# Mutating a minibinder against a Blautia cold-shock protein

Target, a cold-shock protein from Blautia (possibly one domain of it): MKHLKMEKSDYKRGRINKVYGTVKYYNQQKCYGFIGTSDGKEYFFHISGLNKNYGGKPNADDNVEFKVSEPNDKGSVCAYNVKPILTLNMVRKALGKEHLHLKSKKDEYGNRVWLVLDDNNTIQTSDKGMSLEEVWDYVNDYQELLDDSMKYPCGC

Starting binder, a helical minibinder of 91 residues: SYEGMSPEARINAKIKDGLSIYMKIFKEELASGELDKMSKEEKKETLEDMIKAANLLKEAANKIDSPEKEEKLKDAEEIIKIVNKELKKLQ

Modelled complex:
């Protein structure tokens, strides 16, 4: 886990607001989107503001860390250096290695939740659905179990 | 502010303003001296990522349908030139 200590360049002139948020919307044709934070604010970004570690295009529901720019002469700010924390692409890639995939649905509060299915479309997890973070924990626990089984000598 | 604009005009204005903000941040980062504190490998990797981002800025600037297009293209090309110069020093 990265240190929370501010980088030297991060503290100057109010350019530093490392925040966490969720991608709310991304427009592929114009390459822009908005990130929402827990306080209800939304921050504009363009694809050129993504950090190098972003694997592919942003998706709604991606969890990200980002910086907020200083306001320009018009008072506008942007999100920049948008880093993936946990993205749909990361989760789909990890599930795909195990021949698993996702299906979304809405929970009783209207929030998107995820079901993990196998190649036969058999649900592997609770039918109430999981957050993206819970799916990530599931697939990592699954992979860890397989790794442990490989520690024993073959031919037992 | 963006008040009074159509939804499409508002988005185009936000993109223009965002690109200008990003170019300012890139220029400040390049002038900050932080690259000189990195290892050779970190610096090379950072500069390669910067060139990819700067090319995206240039592509976006090329799509601007306004008088500001030429200025933003010039800014993007300046950033690309600086980053390439720094990359050549690492060869």
């Amino acid at each position: 886990m990265k240190h929370l200590k501010m980088e030297k360049s991060d503290y100057k002139r109010g350019r530093i607001n490392k925040v966490y948020g969720t991608v709310k919307y991304y427009n592929q044709q114009k390459c822009y989107g908005f990130i929402g934070t827990s306080d209800g604010k939304e921050y504009f970004f363009h694809i050129s503001g993504l950090n190098k570690n972003y694997g592919g295009k942003p998706n709604a529901d991606d969890n990200v860390e980002f910086k907020v720019s200083e306001p320009n002469d018009k008072g506008s700010v942007c999100a920049y250096n948008v880093k993936p924390i946990l993205t749909l692409n990361m989760v789909r890639k990890a599930l795909g290695k195990e021949h698993l995939h996702l299906k979304s649905k809405k929970d009783e509060y209207g929030n998107r939740v995820w079901l993990v299915l196998d190649d036969n479309n058999t649900i592997q997890t609770s039918d109430k659905g999981m957050s993206l973070e819970e799916v990530w924990d599931y697939v990592n626990d699954y992979q860890e179990l397989l790794d442990d089984s490989m520690k024993y000598p073959c031919g037992c | 502010s963006y008040e009074g604009m159509s939804p499409e005009a508002r988005i185009n204005a936000k993109i223009k303003d965002g690109l200008s903000i990003y170019m300012k941040i890139f220029k400040e980062e390049l002038a900050s001296g932080e690259l000189d504190k990195m290892s050779k490998e970190e610096k090379k990797e950072t500069l390669e990522d910067m060139i990819k981002a700067a090319n995206l800025l240039k592509e976006a600037a090329n799509k601007i349908d306004s008088p500001e297009k030429e200025e933003k293209l010039k800014d993007a090309e300046e950033i690309i030139k600086i980053v390439n110069k720094e990359l050549k020093k690492l060869q």

The target site combined an aromatic strand surface (Tyr32, Phe34, Phe44, His46), a short helix around Ser48 and loop residues including Lys30, Lys52 and Asn72 to Tyr80. The binder met it mainly through its first two helices.

All structures and outcomes here were computed by prediction, not measured in a lab. Each candidate was made from, and compared with, the best binder so far, called the parent sequence.

## 1. E28K/E34D

Neither binder Glu28, in helix 1, nor Glu34, in a loop, made steady target contact. Predicted binding was essentially unchanged, and the parent sequence stayed. Lys28 formed a salt bridge with target Glu70, while binder Tyr2 lost its hydrogen bond to target Ser76, so gain and loss may have cancelled.

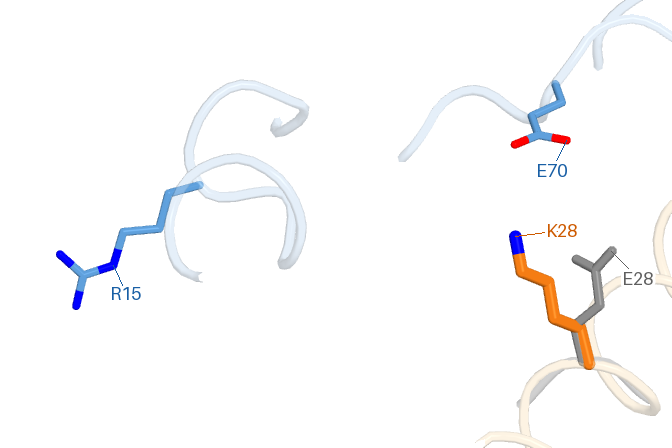
E28K near target Arg15 and Glu70, with the old side chain gray, the new one orange and target residues blue. In every panel, a dashed line is a polar contact in that particular model; the description keeps to bonds found in a majority of the models.

## 2. I15V

Binder Ile15, in helix 1, lay against target Lys30, Tyr32 and Phe44. The modelled interaction got much weaker. Valine, one carbon shorter, kept the aromatic contacts but no longer reached Lys30, which also lost its salt bridge with binder Glu8. The longer side chain probably filled this patch better.

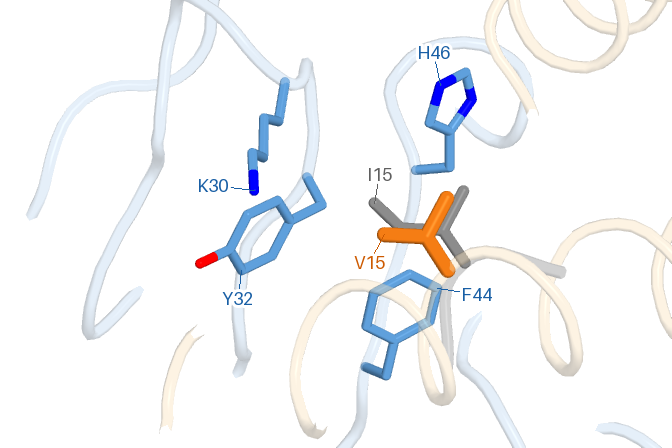
I15V with target Lys30, Tyr32, Phe44 and His46.

## 3. I15F/D17N

This candidate enlarged the same Ile15 and neutralized binder Asp17, which had formed a salt bridge with target Lys74. Predicted binding was greatly reduced. The binder shifted, Phe15 touched target Tyr32 and Phe44 but not Lys30, and Asn17 only grazed target Ser76. Either the bulkier ring or the lost charge could have been responsible.

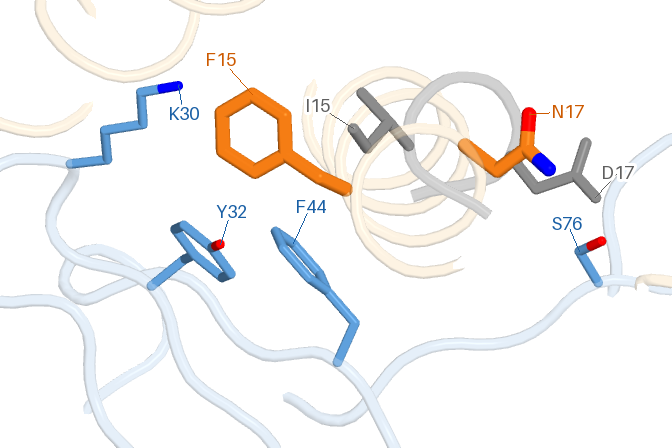
I15F/D17N with target Lys30, Tyr32, Phe44 and Ser76, the old binder laid onto the new pose.

## 4. Y22F

Binder Tyr22, in helix 1, hydrogen-bonded to the backbone of target His46 and Ala79 and nestled against His46, Ser48, Gly49, Cys78 and Tyr80. The mutation was predicted to weaken binding severely, and the model could no longer place the binder reliably. Phenylalanine lacks only the hydroxyl, suggesting that those backbone hydrogen bonds anchored the complex.

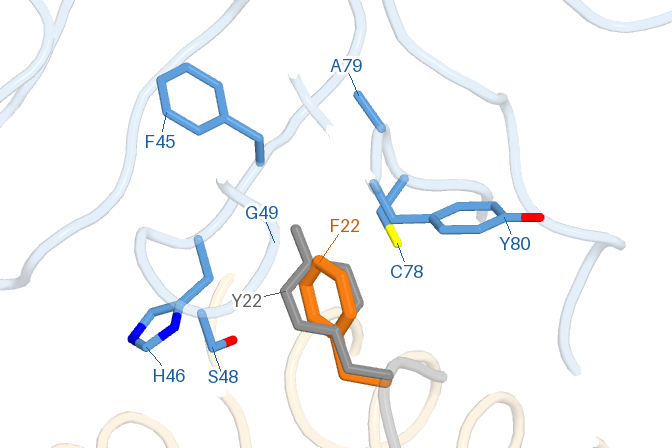
Y22F with target His46, Ser48, Cys78, Ala79 and Tyr80.

## 5. K14G/I25L

In helix 1, binder Lys14 rested on target Phe34 and Phe44, and Ile25 on target Tyr80. The pair was computed to be strongly unfavorable, leaving no trustworthy binding arrangement. Glycine removes the side chain and tends to destabilize helices, while leucine branches differently from isoleucine. Their effects could not be separated.

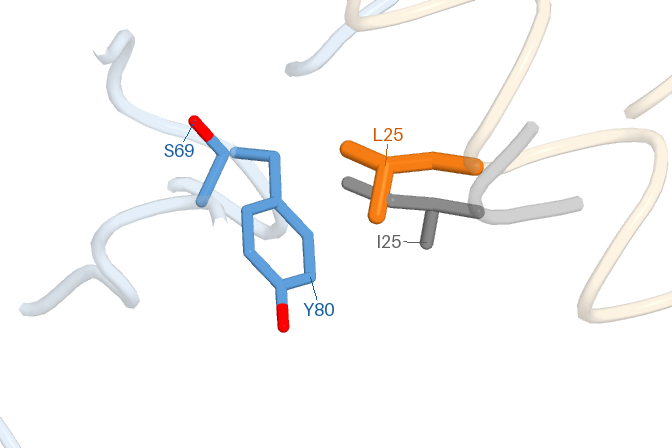
I25L with target Ser69 and Tyr80.

## 6. I11K/E45D

Binder Ile11, in helix 1, contacted target Tyr32 and Phe34, while Glu45, in helix 2, just brushed target Lys52. The candidate was predicted to bind more weakly. Lys11 kept only Phe34, Asp45 made no steady contact, and binder Glu8 and Asn12 released target Lys30. A flexible, charged side chain may have fitted the aromatic patch poorly, though I11K was not tested alone.

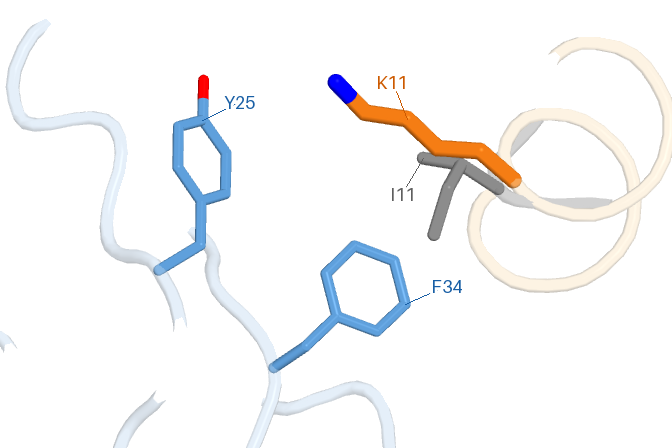
I11K with target Tyr25 and Phe34, the old binder laid onto the new pose.

## 7. I15F/Y22H

Binder Ile15, on the target's Lys30/Tyr32/Phe44 patch, was mutated together with Tyr22, the partner of the target's His46 and Ala79 backbone. Predicted binding was reduced. In a shifted pose, Phe15 touched only Phe44, but His22 retained the backbone hydrogen bonds. Its polar ring may explain why this candidate fared less badly than Y22F.

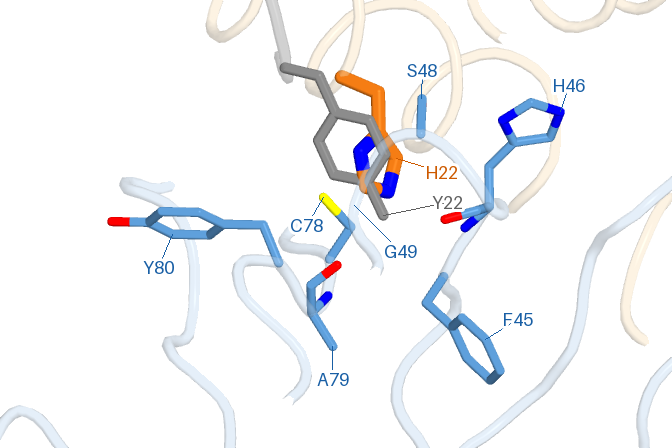
Y22H with target His46, Cys78, Ala79 and Tyr80.

## 8. S1P/I25E

Binder Ser1 made only glancing contact with target Lys74, and Ile25 leaned on target Tyr80. The modelled interaction got far weaker, and the binder's placement became uncertain. A carboxylate against an aromatic face was the likelier cause, although the proline could have contributed.

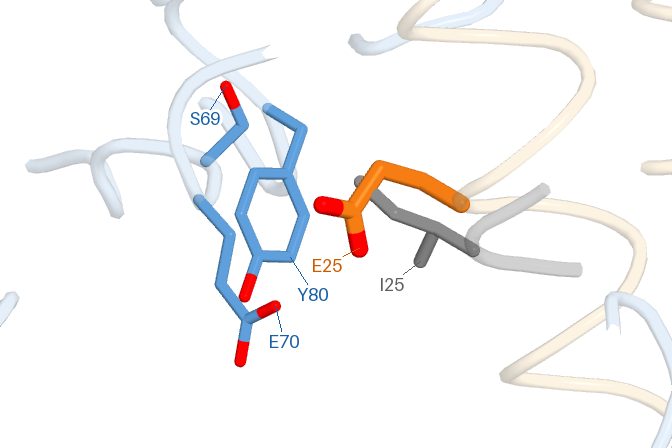
I25E with target Ser69, Glu70 and Tyr80.

## 9. I21V/E45T

Binder Ile21, in helix 1, touched target Asn72 and Val77, and Glu45 skimmed target Lys52. Predicted binding stayed about level, so the parent sequence was retained. Val21 settled against target Cys78 instead, and Thr45 made no steady contact. Position 21 apparently tolerated a smaller nonpolar side chain.

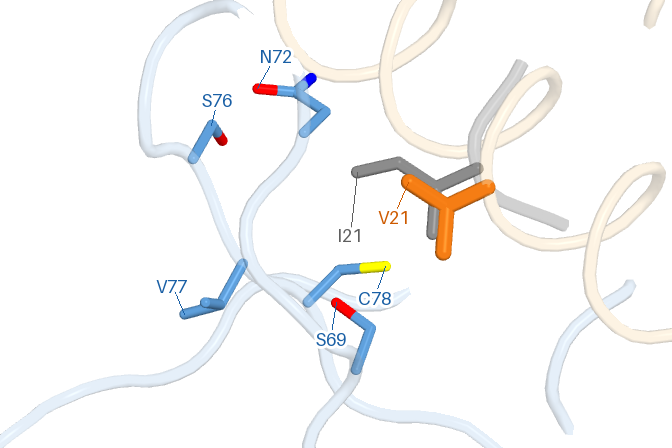
I21V with target Asn72, Val77 and Cys78.

## 10. K37E/D49Y

Binder Lys37, in a loop, had no steady target contact, while Asp49, in helix 2, lay against target Lys52 in a salt bridge. Predicted binding was improved, and this candidate became the parent sequence. Tyr49 spread across target Leu50, Asn51 and Lys52 and hydrogen-bonded to the Leu50 backbone. That broader contact plausibly outweighed the lost salt bridge, although Glu37, still away from the target, may have helped indirectly.

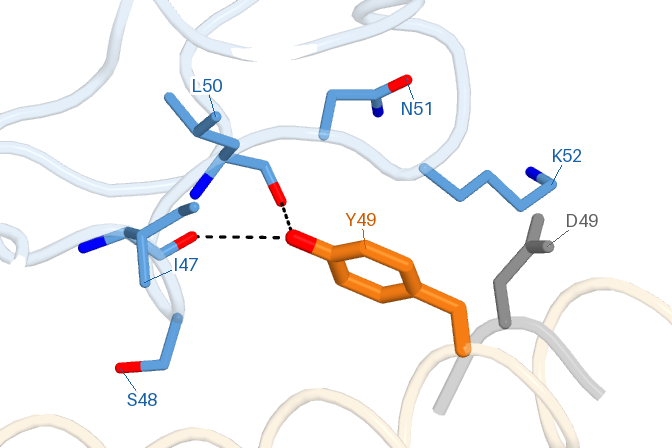
D49Y with target Leu50, Asn51 and Lys52.

## 11. I25M

Binder Ile25, beside target Tyr80, was now mutated alone. Methionine was predicted to weaken binding sharply. It kept Tyr80 and even reached target Ser69, so the contacts did not explain the loss. Isoleucine's compact, branched shape may have mattered, consistent with the earlier leucine and glutamate candidates.

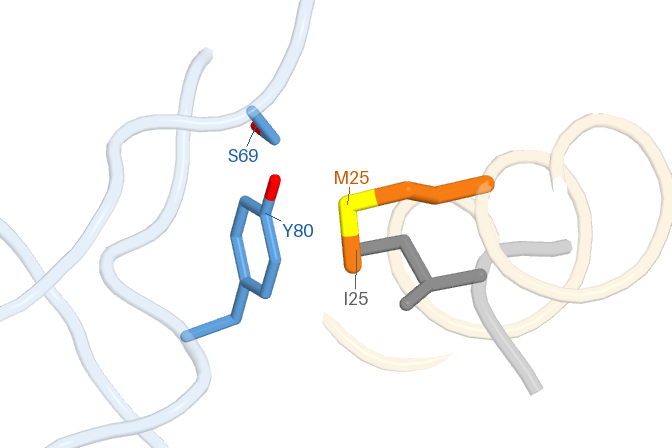
I25M with target Ser69 and Tyr80.

## 12. N12D/Y22T

Binder Asn12 hydrogen-bonded to target Lys30, and Tyr22 to the backbone of target His46 and Ala79. This candidate was predicted to bind much more weakly. Asp12 made a salt bridge with Lys30, but Thr22 scarcely reached target Ser48 and Cys78. Threonine was probably too short to deliver its hydroxyl to the backbone.

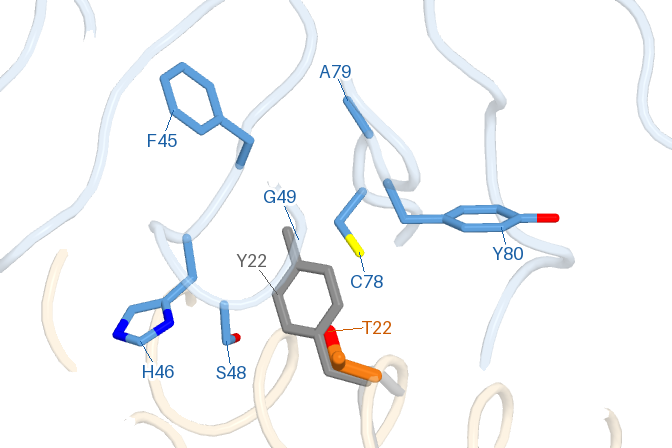
Y22T with target His46, Ser48, Cys78 and Ala79.

## 13. I11L

Binder Ile11, lying on target Tyr32 and Phe34, was exchanged for its isomer. The modelled interaction got weaker. Leu11 kept both partners, but binder Asn12 and Ile15 lost target Lys30, and binder Lys14 lost target Phe44. Different branching may have nudged the helix out of its fit.

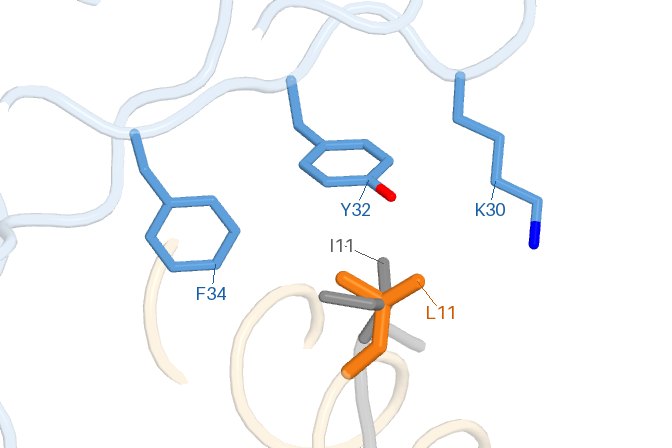
I11L with target Lys30, Tyr32 and Phe34.

## 14. I21K/I25Y

In this parent sequence, binder Ile21 touched target Asn72, Val77 and Cys78, and Ile25 touched target Tyr80. The mutations were computed to be highly unfavorable, and no dependable pose emerged. Either a charge at 21 or a bulky ring at 25 could have disrupted the packing.

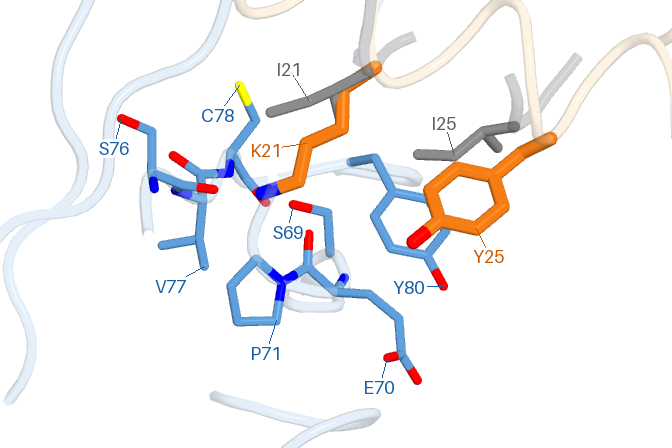
I21K/I25Y with target Ser69, Val77, Cys78 and Tyr80, the variant laid onto the earlier design's pose.

## 15. I21S

Binder Ile21 was mutated alone, at its contact with target Asn72, Val77 and Cys78. Predicted binding was reduced. Ser21 only brushed Asn72 and Cys78. Since valine had been tolerated, this position seemed to need some nonpolar bulk, which serine lacks.

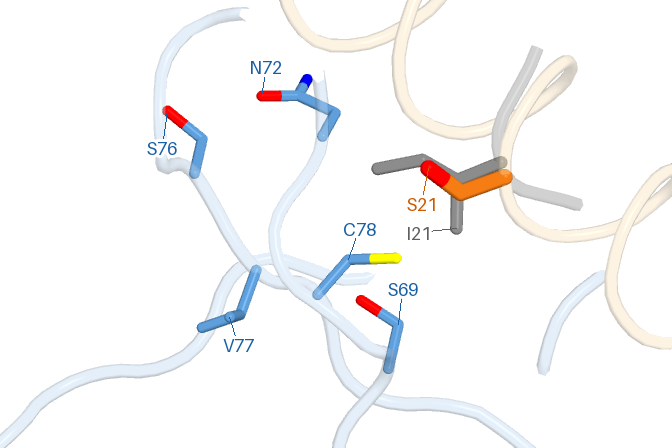
I21S with target Asn72, Val77 and Cys78.

## 16. Y49F

Binder Tyr49 covered target Leu50, Asn51 and Lys52 and hydrogen-bonded to the Leu50 backbone. Removing its hydroxyl was predicted to weaken binding. Phe49 kept the packing but lost the hydrogen bond, and binder Lys16 came close to the like-charged target Lys74. The hydroxyl thus appeared to contribute beyond the ring itself.

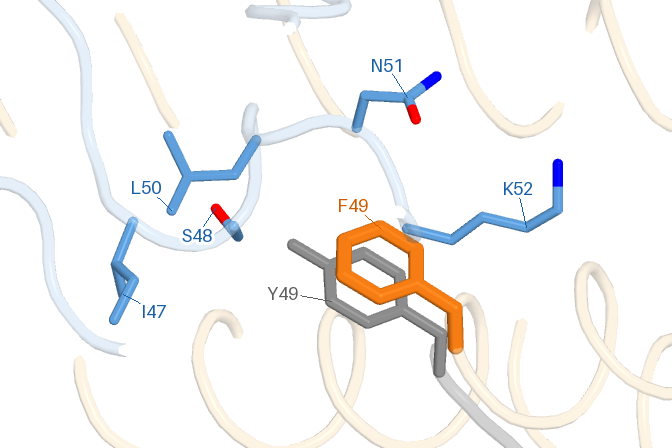
Y49F with target Leu50, Asn51 and Lys52.

## 17. M38L

Binder Met38 sat in a loop without steady target contact. The modelled interaction got stronger, and the mutation was kept. Leu38 made no steady contact either, but the pose shifted: binder Leu19 gained target Phe44 and binder Tyr49 gained target Ile47, while the binder's Ile11, Asn12 and Lys14 lost contacts. The effect was presumably indirect, and the contacts did not clearly explain it.

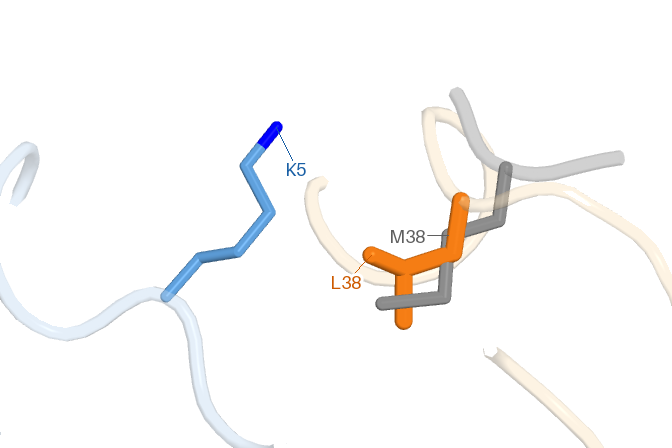
M38L with target Lys5, the old binder laid onto the new pose.

## What the predictions favor for this target

The best design carried K37E/M38L/D49Y and was predicted to bind far more tightly than the start, with a confidently modelled interface.

Final binder: SYEGMSPEARINAKIKDGLSIYMKIFKEELASGELDELSKEEKKETLEYMIKAANLLKEAANKIDSPEKEEKLKDAEEIIKIVNKELKKLQ

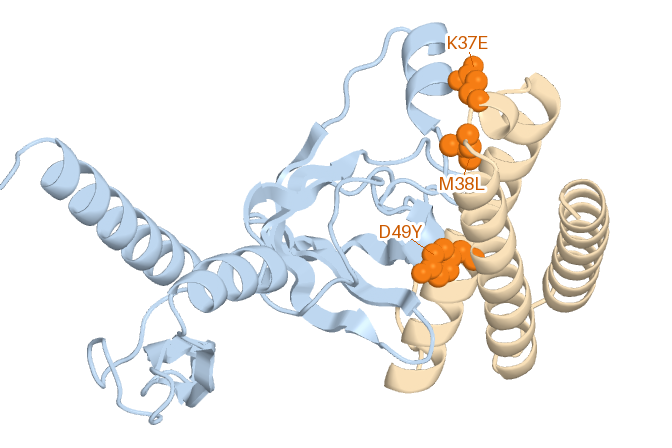
The final complex, with the target pale blue, the binder pale orange and side chains that differ from the start as orange spheres.

Above all, the predictions favored tyrosine at binder position 22, long and polar enough to hydrogen-bond to the backbone of target His46 and Ala79. Around it, they favored isoleucine at 15 against target Tyr32 and Phe44, and isoleucine or valine at 21 against the target's Val77/Cys78 loop. Binder Lys14 and Leu19 covered more of the aromatic surface but were never tested alone. Isoleucine was also preferred at 11 and 25, although neither contact persisted clearly in the final pose.

On helix 2, tyrosine was favored at 49. It ended against target Ile47 and Ser48, so its earlier hydrogen bond depended on the pose. Leucine at 38 helped from outside the interface. The final pose also paired binder Glu59 and Glu68 with target Lys30 and Lys74, though these salt bridges went untested.

The predictions argued against removing either tyrosine hydroxyl, placing charged or small polar residues on the nonpolar contacts, and assuming that similar hydrophobic side chains were interchangeable. A new salt bridge was never, by itself, a sign of better predicted binding.